# Reading a nanobody interface swap by swap

The starting design is a 114-residue nanobody that sits against a mostly helical patch of its target, an aspartate aminotransferase family protein from Actinomycetota. Every structure and binding effect described here is computed, not measured.

Target sequence, possibly one domain of the protein: MEQTLAVAAGAEEAIGRLDYVEMVRPRQLSVVTFRRIGWTPQEYQEWSESLLRAHFAFVTPTRHGEETVARFAIVNPRTTREDIVAILETMA

Starting nanobody: QVQLVESGGGLVQAGGSLRLSCAASGSTISRYIAGWYRQAPGKQRELVAAILSHGSINYADSVKGRFTLSRDNAKNTVYLQMNSLKPEDTAVYYCNVLRGREYWGQGTQVTVSS

Computed backbone of the complex, before any changes:
């Protein structure tokens, strides 16, 4: 629990440093909701399916109102801050 | 555009080894998620192994301890060392890389005879 919260805080920090993503709302425990600026729902779908095929299942598209956005749900204690940074790099 | 060319497939007896190579061109893949997937007749394409840009690797449970994924950034190439091959490993093996968008190779056949 504490490690996953620290990784989620790190995800929030990493998103804040990048110009192509932004937080949608403040972090909610181990859940980080953010958008890739300019992406369509199809782009989120293709990206998330690629990650799921590679068994990186802690990121999914979700709804924020009528907008499709991205969500990290960091529940696996083995997920590292470096994993999160690597995933964000695939969205560049 | 990234283009991927797989090689190293073939026919091998059970218990044998093969090394698959995936040479990338058009972009340096060191910052991509790279991996291998396989598809047997009548089955869905499934993960074999994938590597994140910083070196973290996921293996399918069915191949752990037998297959080793590696990446040579200087050669812009991803390798899959397959040891202790079983007939159940028979499939077309596809290389895949992801950054911004996903790219696939055309696949290489691996056939493991009993």
């Amino acid at each position: 629990m504490e490690q996953t919260l620290a990784v989620a805080a790190g995800a929030e920090e990493a998103i804040g440093r990048l110009d192509y993503v932004e937080m949608v709302r403040p972090r909610q425990l181990s859940v980080v909701t953010f958008r890739r600026i300019g992406w369509t729902p199809q782009e989120y779908q293709e990206w998330s399916e690629s990650l799921l095929r590679a068994h990186f299942a802690f990121v999914t598209p979700t709804r924020h109102g009528e907008e499709t956005v991205a969500r990290f749900a960091i529940v696996n204690p083995r997920t590292t801050r470096e994993d999160i940074v690597a995933i964000l790099e695939t969205m560049a | 555009q990234v283009q991927l060319v797989e090689s190293g497939g073939g026919l091998v007896q059970a218990g044998g080894s093969l090394r698959l190579s995936c040479a990338a061109s058009g972009s340096t893949i060191s910052r991509y998620i790279a991996g291998w997937y396989r598809q047997a007749p009548g089955k869905q394409r499934e993960l074999v192994a994938a590597i994140l840009s910083h070196g973290s690797i996921n293996y399918a449970d069915s191949v752990k301890g037998r297959f080793t994924l590696s990446r040579d950034n200087a050669k812009n190439t991803v390798y899959l060392q397959m040891n202790s091959l079983k007939p159940e490993d028979t499939a077309v093996y596809y290389c895949n890389v992801l950054r911004g968008r996903e790219y696939w190779g055309q696949g290489t056949q691996v056939t493991v005879s009993s």

Residues are numbered sequentially along each chain, not by an antibody scheme. One side of the target site is a helix carrying S50, L51, R53 and A54, followed by a loop with H55 and F56. The other is a helix carrying A86, T90 and the acidic E82, D83 and E89.

In the nanobody's CDR1 loop, R31 forms a salt bridge with target E89 and I33 rests on target T90. CDR2 spans both sides: L52 lies against target F56, D83 and A86, while S53, H54 and N58 supply hydrogen bonds. In CDR3, L98 and E102 meet the helix around target S50, and G100 bonds to the backbone of target T90. Framework residues Y37 and L47 cover target R53 through H55.

Each step makes one or more swaps in the reference, meaning the best nanobody so far, and is compared with it.

Step 1. The swaps are R31→H, H54→K and E102→W. R31 pairs with target E89, H54 touches target E82 and hydrogen-bonds to D83, and E102 bonds to target S50 and R53. The variant ranks far worse and is dropped. It has no reliable placement on the target. Disturbing polar contacts in all three loops may be too much, but no single swap can be blamed.

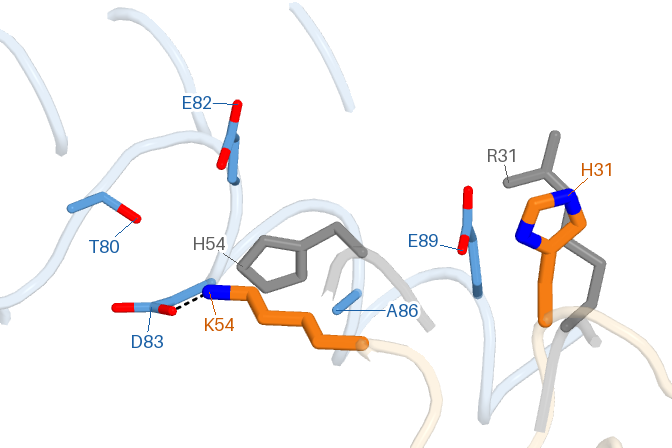
H54→K and R31→H near target E82, D83 and E89, with old side chains in gray, new ones in orange and target residues in blue. Dashes in these pictures mark polar contacts in a single prediction; the text follows the consensus of the predictions, so the two can differ.

Step 2. L52→G, H54→Y and S56→T all fall in CDR2. L52 covers target F56, D83 and A86, H54 engages target E82 and D83, and S56 grazes that same aspartate. The set is strongly disfavored by the calculation, which cannot settle on a pose. Glycine removes a central hydrophobic side chain, a plausible cost, though the other swaps may contribute.

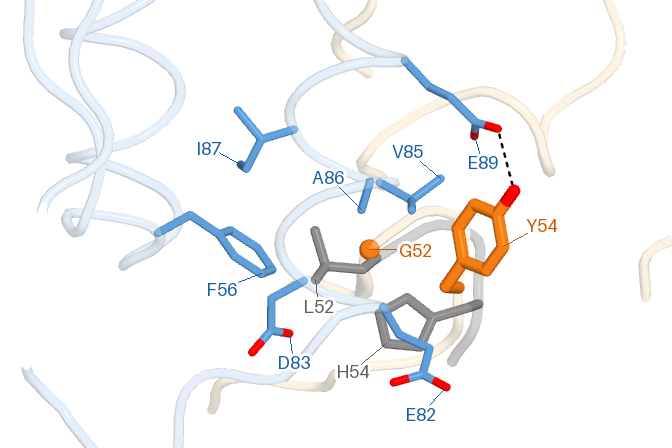
H54→Y and L52→G among target F56, E82, D83 and A86.

Step 3. E102→L replaces a glutamate that hydrogen-bonds to target S50 and forms a salt bridge with target R53. This is predicted to impair binding severely. Leucine still lies against target S50, and binder I33 gains contact with target F56, but both polar interactions vanish. Nonpolar contact seems a poor substitute for an acid beside the target's arginine.

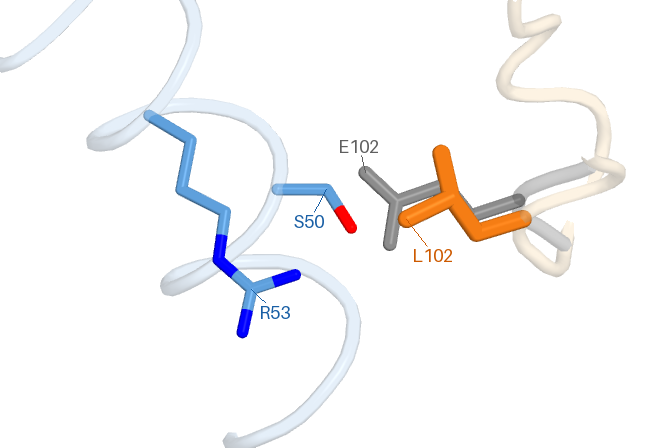
E102→L beside target S50 and R53.

Step 4. L52→D, N58→D and G100→A come together. L52 rests on target F56, D83 and A86, N58 bonds to the backbone of target A54 and H55, and G100 to that of target T90. The variant underperforms badly in silico, with no dependable pose. One suspect is the added negative charge in CDR2, facing a surface that is partly hydrophobic and already acidic.

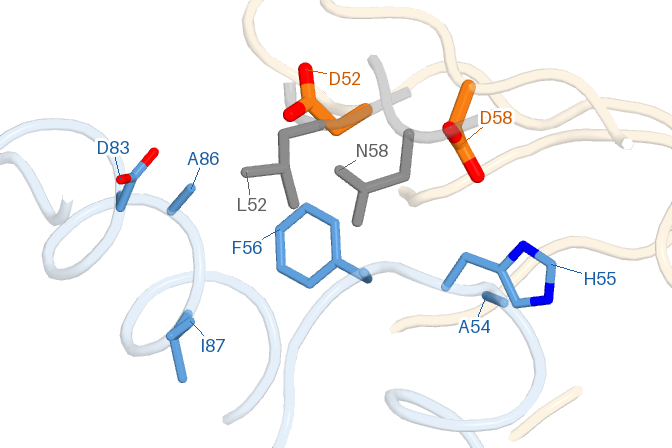
N58→D and L52→D with target A54, H55, F56 and D83.

Step 5. S53→L changes a serine that hydrogen-bonds to target E89. The swap is expected to hurt a great deal, and the nanobody can no longer be placed with confidence. Leucine cannot make that bond and is also much larger, so it may crowd the target helix. Without a trustworthy pose, the cause stays open.

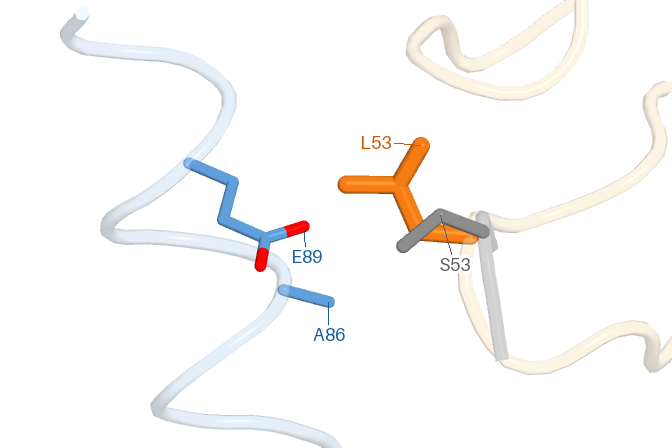
S53→L next to target A86 and E89.

Step 6. A50→L, S53→R and S56→A alter small CDR2 residues. A50 sits on target A54, S53 bonds to target E89, and S56 brushes target D83. The combination ranks far worse and yields no credible pose. Arginine could in principle pair with the target's glutamate, but larger side chains at binder positions 50 and 53 may simply lack room.

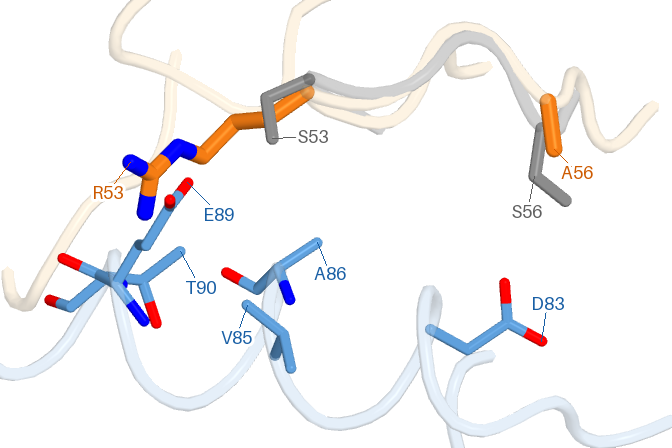
S53→R and S56→A near target D83, A86 and E89, with the variant laid onto the earlier design's pose.

Step 7. L52→V shortens the leucine lying on target F56, D83 and A86, while N58→H replaces the asparagine bonded to the backbone of target A54 and H55. The pair is disfavored by the calculation. Valine reaches only target F56, histidine merely skims target A54 through F56, and binder H54 loses its packing against target D83. A new contact between binder Y32 and target E89 apparently cannot make up for the looser CDR2.

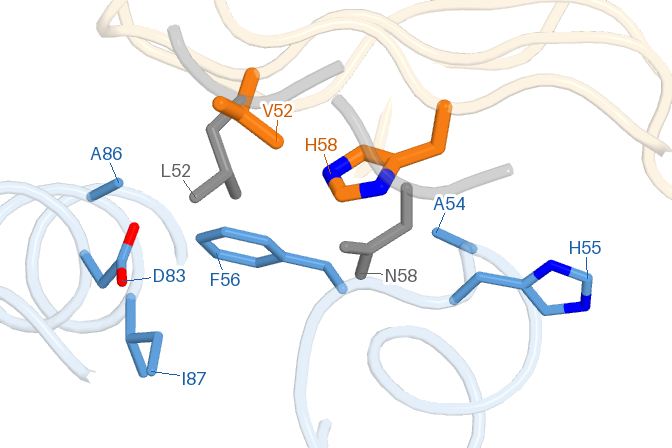
L52→V and N58→H with target A54, H55, F56, D83 and A86.

Step 8. The swaps are L52→Y and S56→P. The leucine contacts target F56, D83 and A86, and the serine only just reaches target D83. Together they are predicted to impair binding greatly. Tyrosine keeps target F56 and A86, and binder I33 gains target F56, but proline makes no lasting contact and binder H54 lets go of target E82 and D83. Either the larger ring or proline's constrained backbone could be displacing the loop.

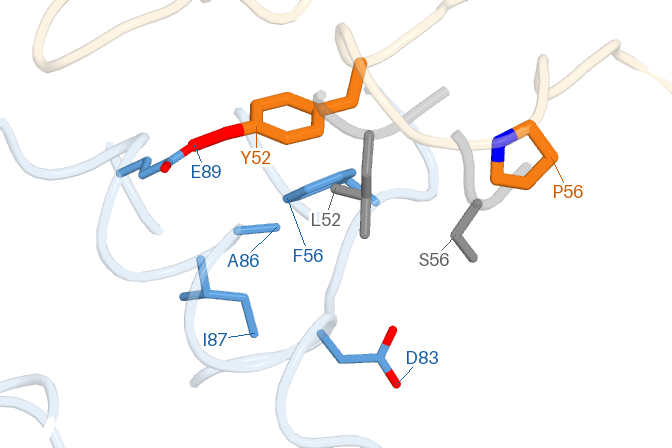
L52→Y and S56→P beside target F56, D83 and A86.

Step 9. H54→M replaces the histidine that lies against target E82 and D83 and hydrogen-bonds to the latter. The variant underperforms in silico. Methionine makes only a glancing contact with target E82, and the bond is gone. This acidic corner probably prefers a hydrogen-bond donor to a nonpolar chain.

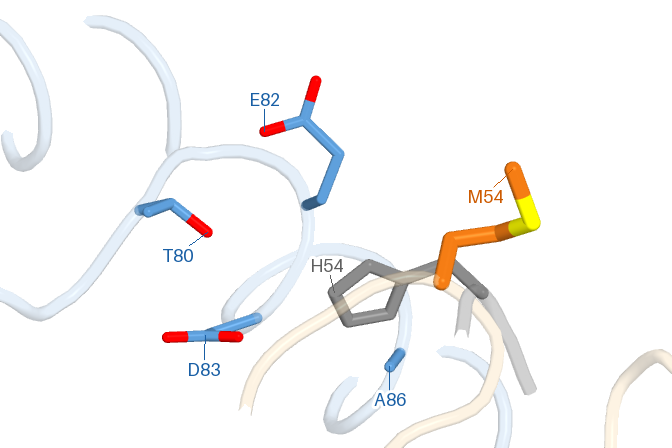
H54→M near target E82, D83 and A86.

Step 10. I33→Q, L52→Y and E102→Q put a swap in each CDR. I33 touches target T90, L52 covers target F56, D83 and A86, and E102 bonds to target S50 and R53. The set is expected to hurt substantially, and its pose is uncertain. Glutamine at binder position 102 cannot form a salt bridge, echoing step 3, but its effect cannot be separated from the others.

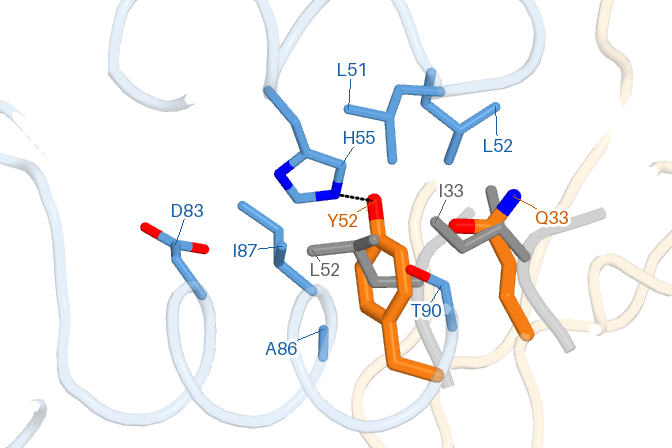
L52→Y and I33→Q with target L51, D83, A86 and T90.

Step 11. L52→V is paired with G100→E. The leucine meets target F56, D83 and A86, and the glycine makes a backbone hydrogen bond with target T90. The result ranks far worse, so the starting design remains the reference. No convincing pose emerges. Valine's shorter reach and an extra acid near an acidic helix are both possible causes.

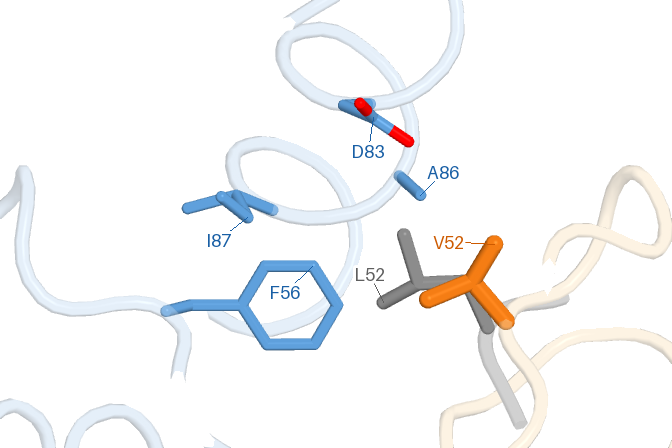
L52→V against target F56, D83, A86 and I87.

Step 12. L98→F enlarges a CDR3 residue that rests on target S50 and L51. The swap is favored by the calculation and enters the reference. Phenylalanine contacts target E46, W47, S50 and T90. Binder I33 also gains target S50, L51 and F56, though binder L52 loses target D83. The ring probably fills the space between the two helices more completely than leucine does.

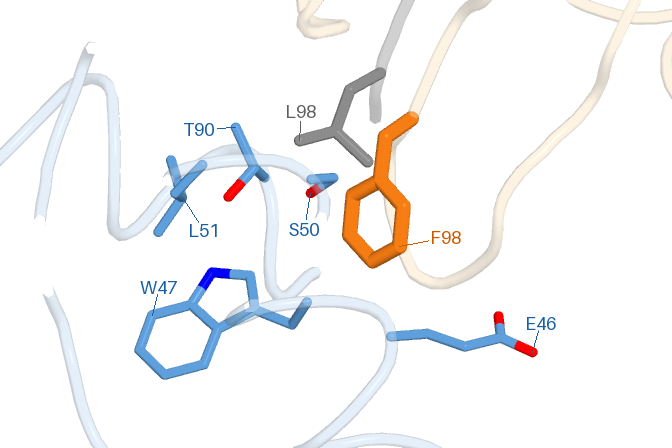
L98→F among target E46, W47, S50, L51 and T90.

Step 13. The swaps are R31→L, I33→L and H54→S. R31 pairs with target E89, and I33 now touches target S50, L51, F56 and T90. H54 lies on target E82, D83 and A86, bonding to the aspartate. The variant outperforms the reference in silico, and all three swaps carry forward. L31 hardly reaches target E89, L33 trades target T90 for A54, and S54 keeps both the contact with target E82 and the bond to D83. Binder S56 now bonds to target D83 too, and binder L52 reaches target I87. A better-seated CDR2 may outweigh the lost salt bridge, but no swap can be credited alone.

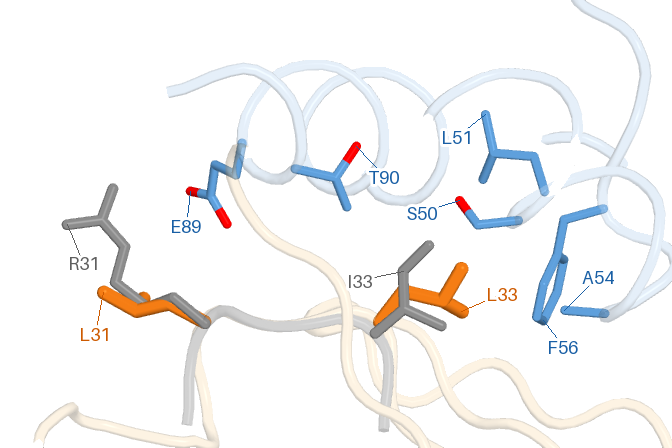
I33→L and R31→L with target S50, L51, A54, F56 and E89.

Step 14. L31→R puts arginine back where leucine grazes target E89, and G100→R adds a side chain where glycine bonds to the backbone of target T90. The pair is predicted to improve binding, and this variant becomes the reference. R31 regains its salt bridge with target E89 and binder R99 forms one as well, while binder S53 loses its bond to that glutamate. R100 keeps the backbone bond but sits near the like charge of target R36. The charge pairing around target E89 plausibly explains the gain, and whether R100 helps or is merely tolerated is unresolved.

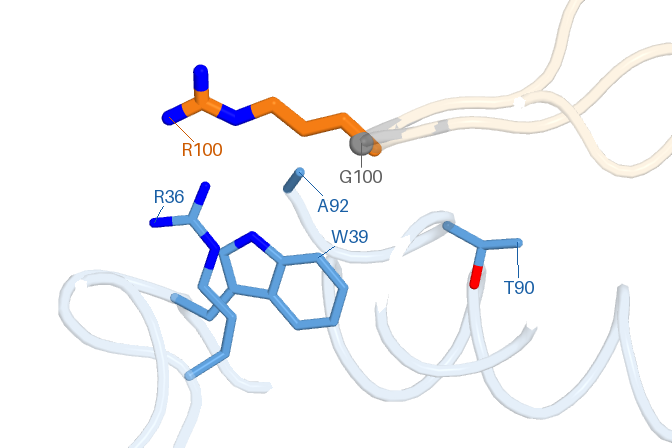
G100→R near target R36, W39, T90 and A92.

Step 15. L33→F puts a ring where leucine contacts target S50, L51, A54 and F56. It ranks worse and is not kept. Phenylalanine misses target L51, and binder R31, A50 and L52 lose packing against target E89, A54 and A86, respectively, although binder S53 recovers its bond to target E89. The ring may be bulky enough to lift its neighbors off the surface.

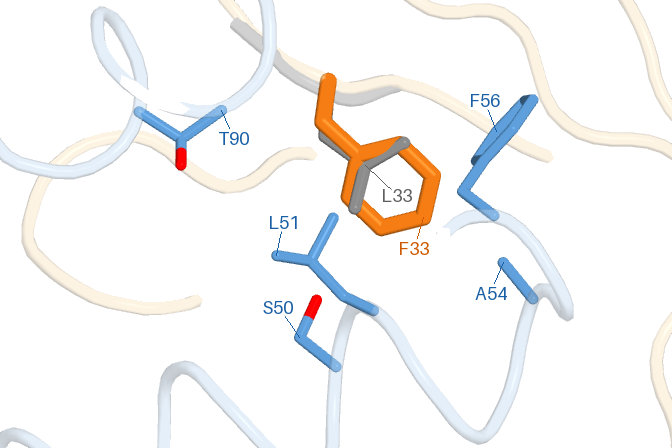
L33→F beside target S50, L51, A54 and F56.

Step 16. N58→I replaces the asparagine that bonds to the backbone of target A54 and H55 and leans on target H55 and F56. The swap is heavily disfavored by the calculation and is discarded. The nanobody shifts, leaving I58 in faint contact with target E82 and A86. Binder Y37, L47 and L52 find new contacts, but R31 loses target E89 and L33 loses target S50. Asparagine's hydrogen bonds appear to hold the whole interface in register.

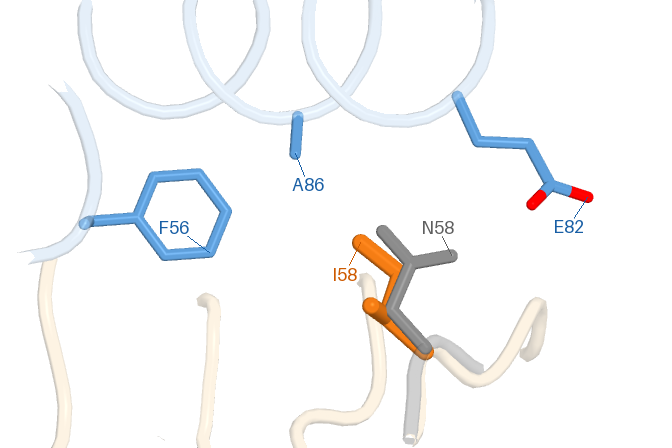
N58→I with target F56, E82 and A86, with the old binder laid onto the new pose.

Step 17. A34→V accompanies two reversions, S54→H and F98→L. A34 has no stable target contact, S54 touches target E82 and bonds to D83, and F98 meets target E46, W47, S50 and T90. The set is expected to hurt, and the reference stands. V34 makes no lasting contact either, H54 adds packing on target D83 and A86, and L98 misses target E46. Binder S53 and E102 gain contacts, while L33 and A50 lose some and S56 gives up its bond to target D83. Removing the ring is a likely cost given step 12, though it is not isolated here.

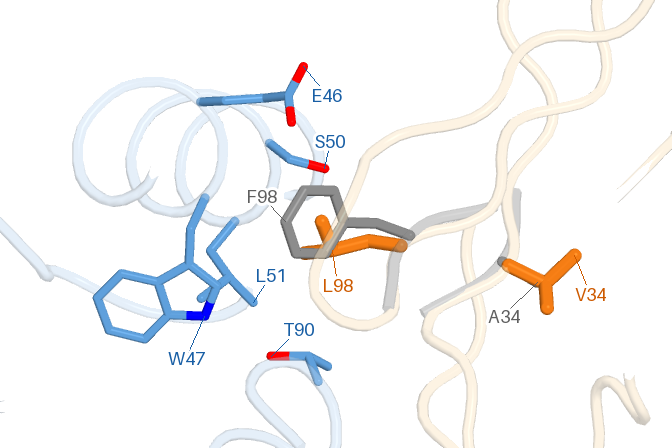
F98→L and A34→V with target E46, W47, S50, L51 and T90.

The best design overall comes from step 14 and ranks far better than the start, with a confidently predicted interface. Its net swaps are I33→L, H54→S, L98→F and G100→R.

Final nanobody: QVQLVESGGGLVQAGGSLRLSCAASGSTISRYLAGWYRQAPGKQRELVAAILSSGSINYADSVKGRFTLSRDNAKNTVYLQMNSLKPEDTAVYYCNVFRRREYWGQGTQVTVSS

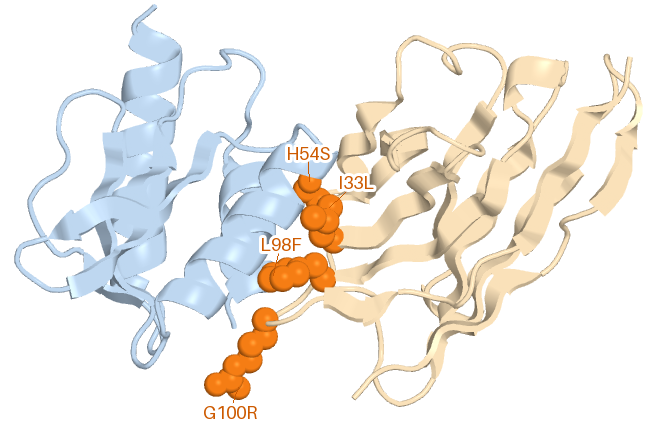
The whole final complex, with the target in pale blue, the nanobody in pale orange and side chains that differ from the start as orange spheres.

Against this target, the predictions favor a hydrophobic center with closely matched side-chain sizes. Phenylalanine at binder position 98 spans the two helices, while leucines at 33 and 52 both meet target F56. Bigger is not reliably better: phenylalanine at 33 ranks worse, as does every variant that replaces L52, although those all carry other swaps. Binder Y37, L47, A50 and W104 complete the modelled surface over target R53 through H55.

Around that center, the predictions favor specific polar partners. Single swaps give the clearest support to asparagine at binder position 58 for the backbone of target A54 and H55, and to glutamate at 102 for target S50 and R53. Binder position 54 appears to need a hydrogen-bond donor for target D83, and serine is enough. Arginines at binder positions 31 and 99 complement target E89, while position 100 bonds to target T90 through its backbone and need not be glycine.

The choices to avoid, by these predictions, are nonpolar replacements at binder positions 54, 58 and 102, bulky side chains at 53 and, more tentatively, new acids facing the target's acidic helix.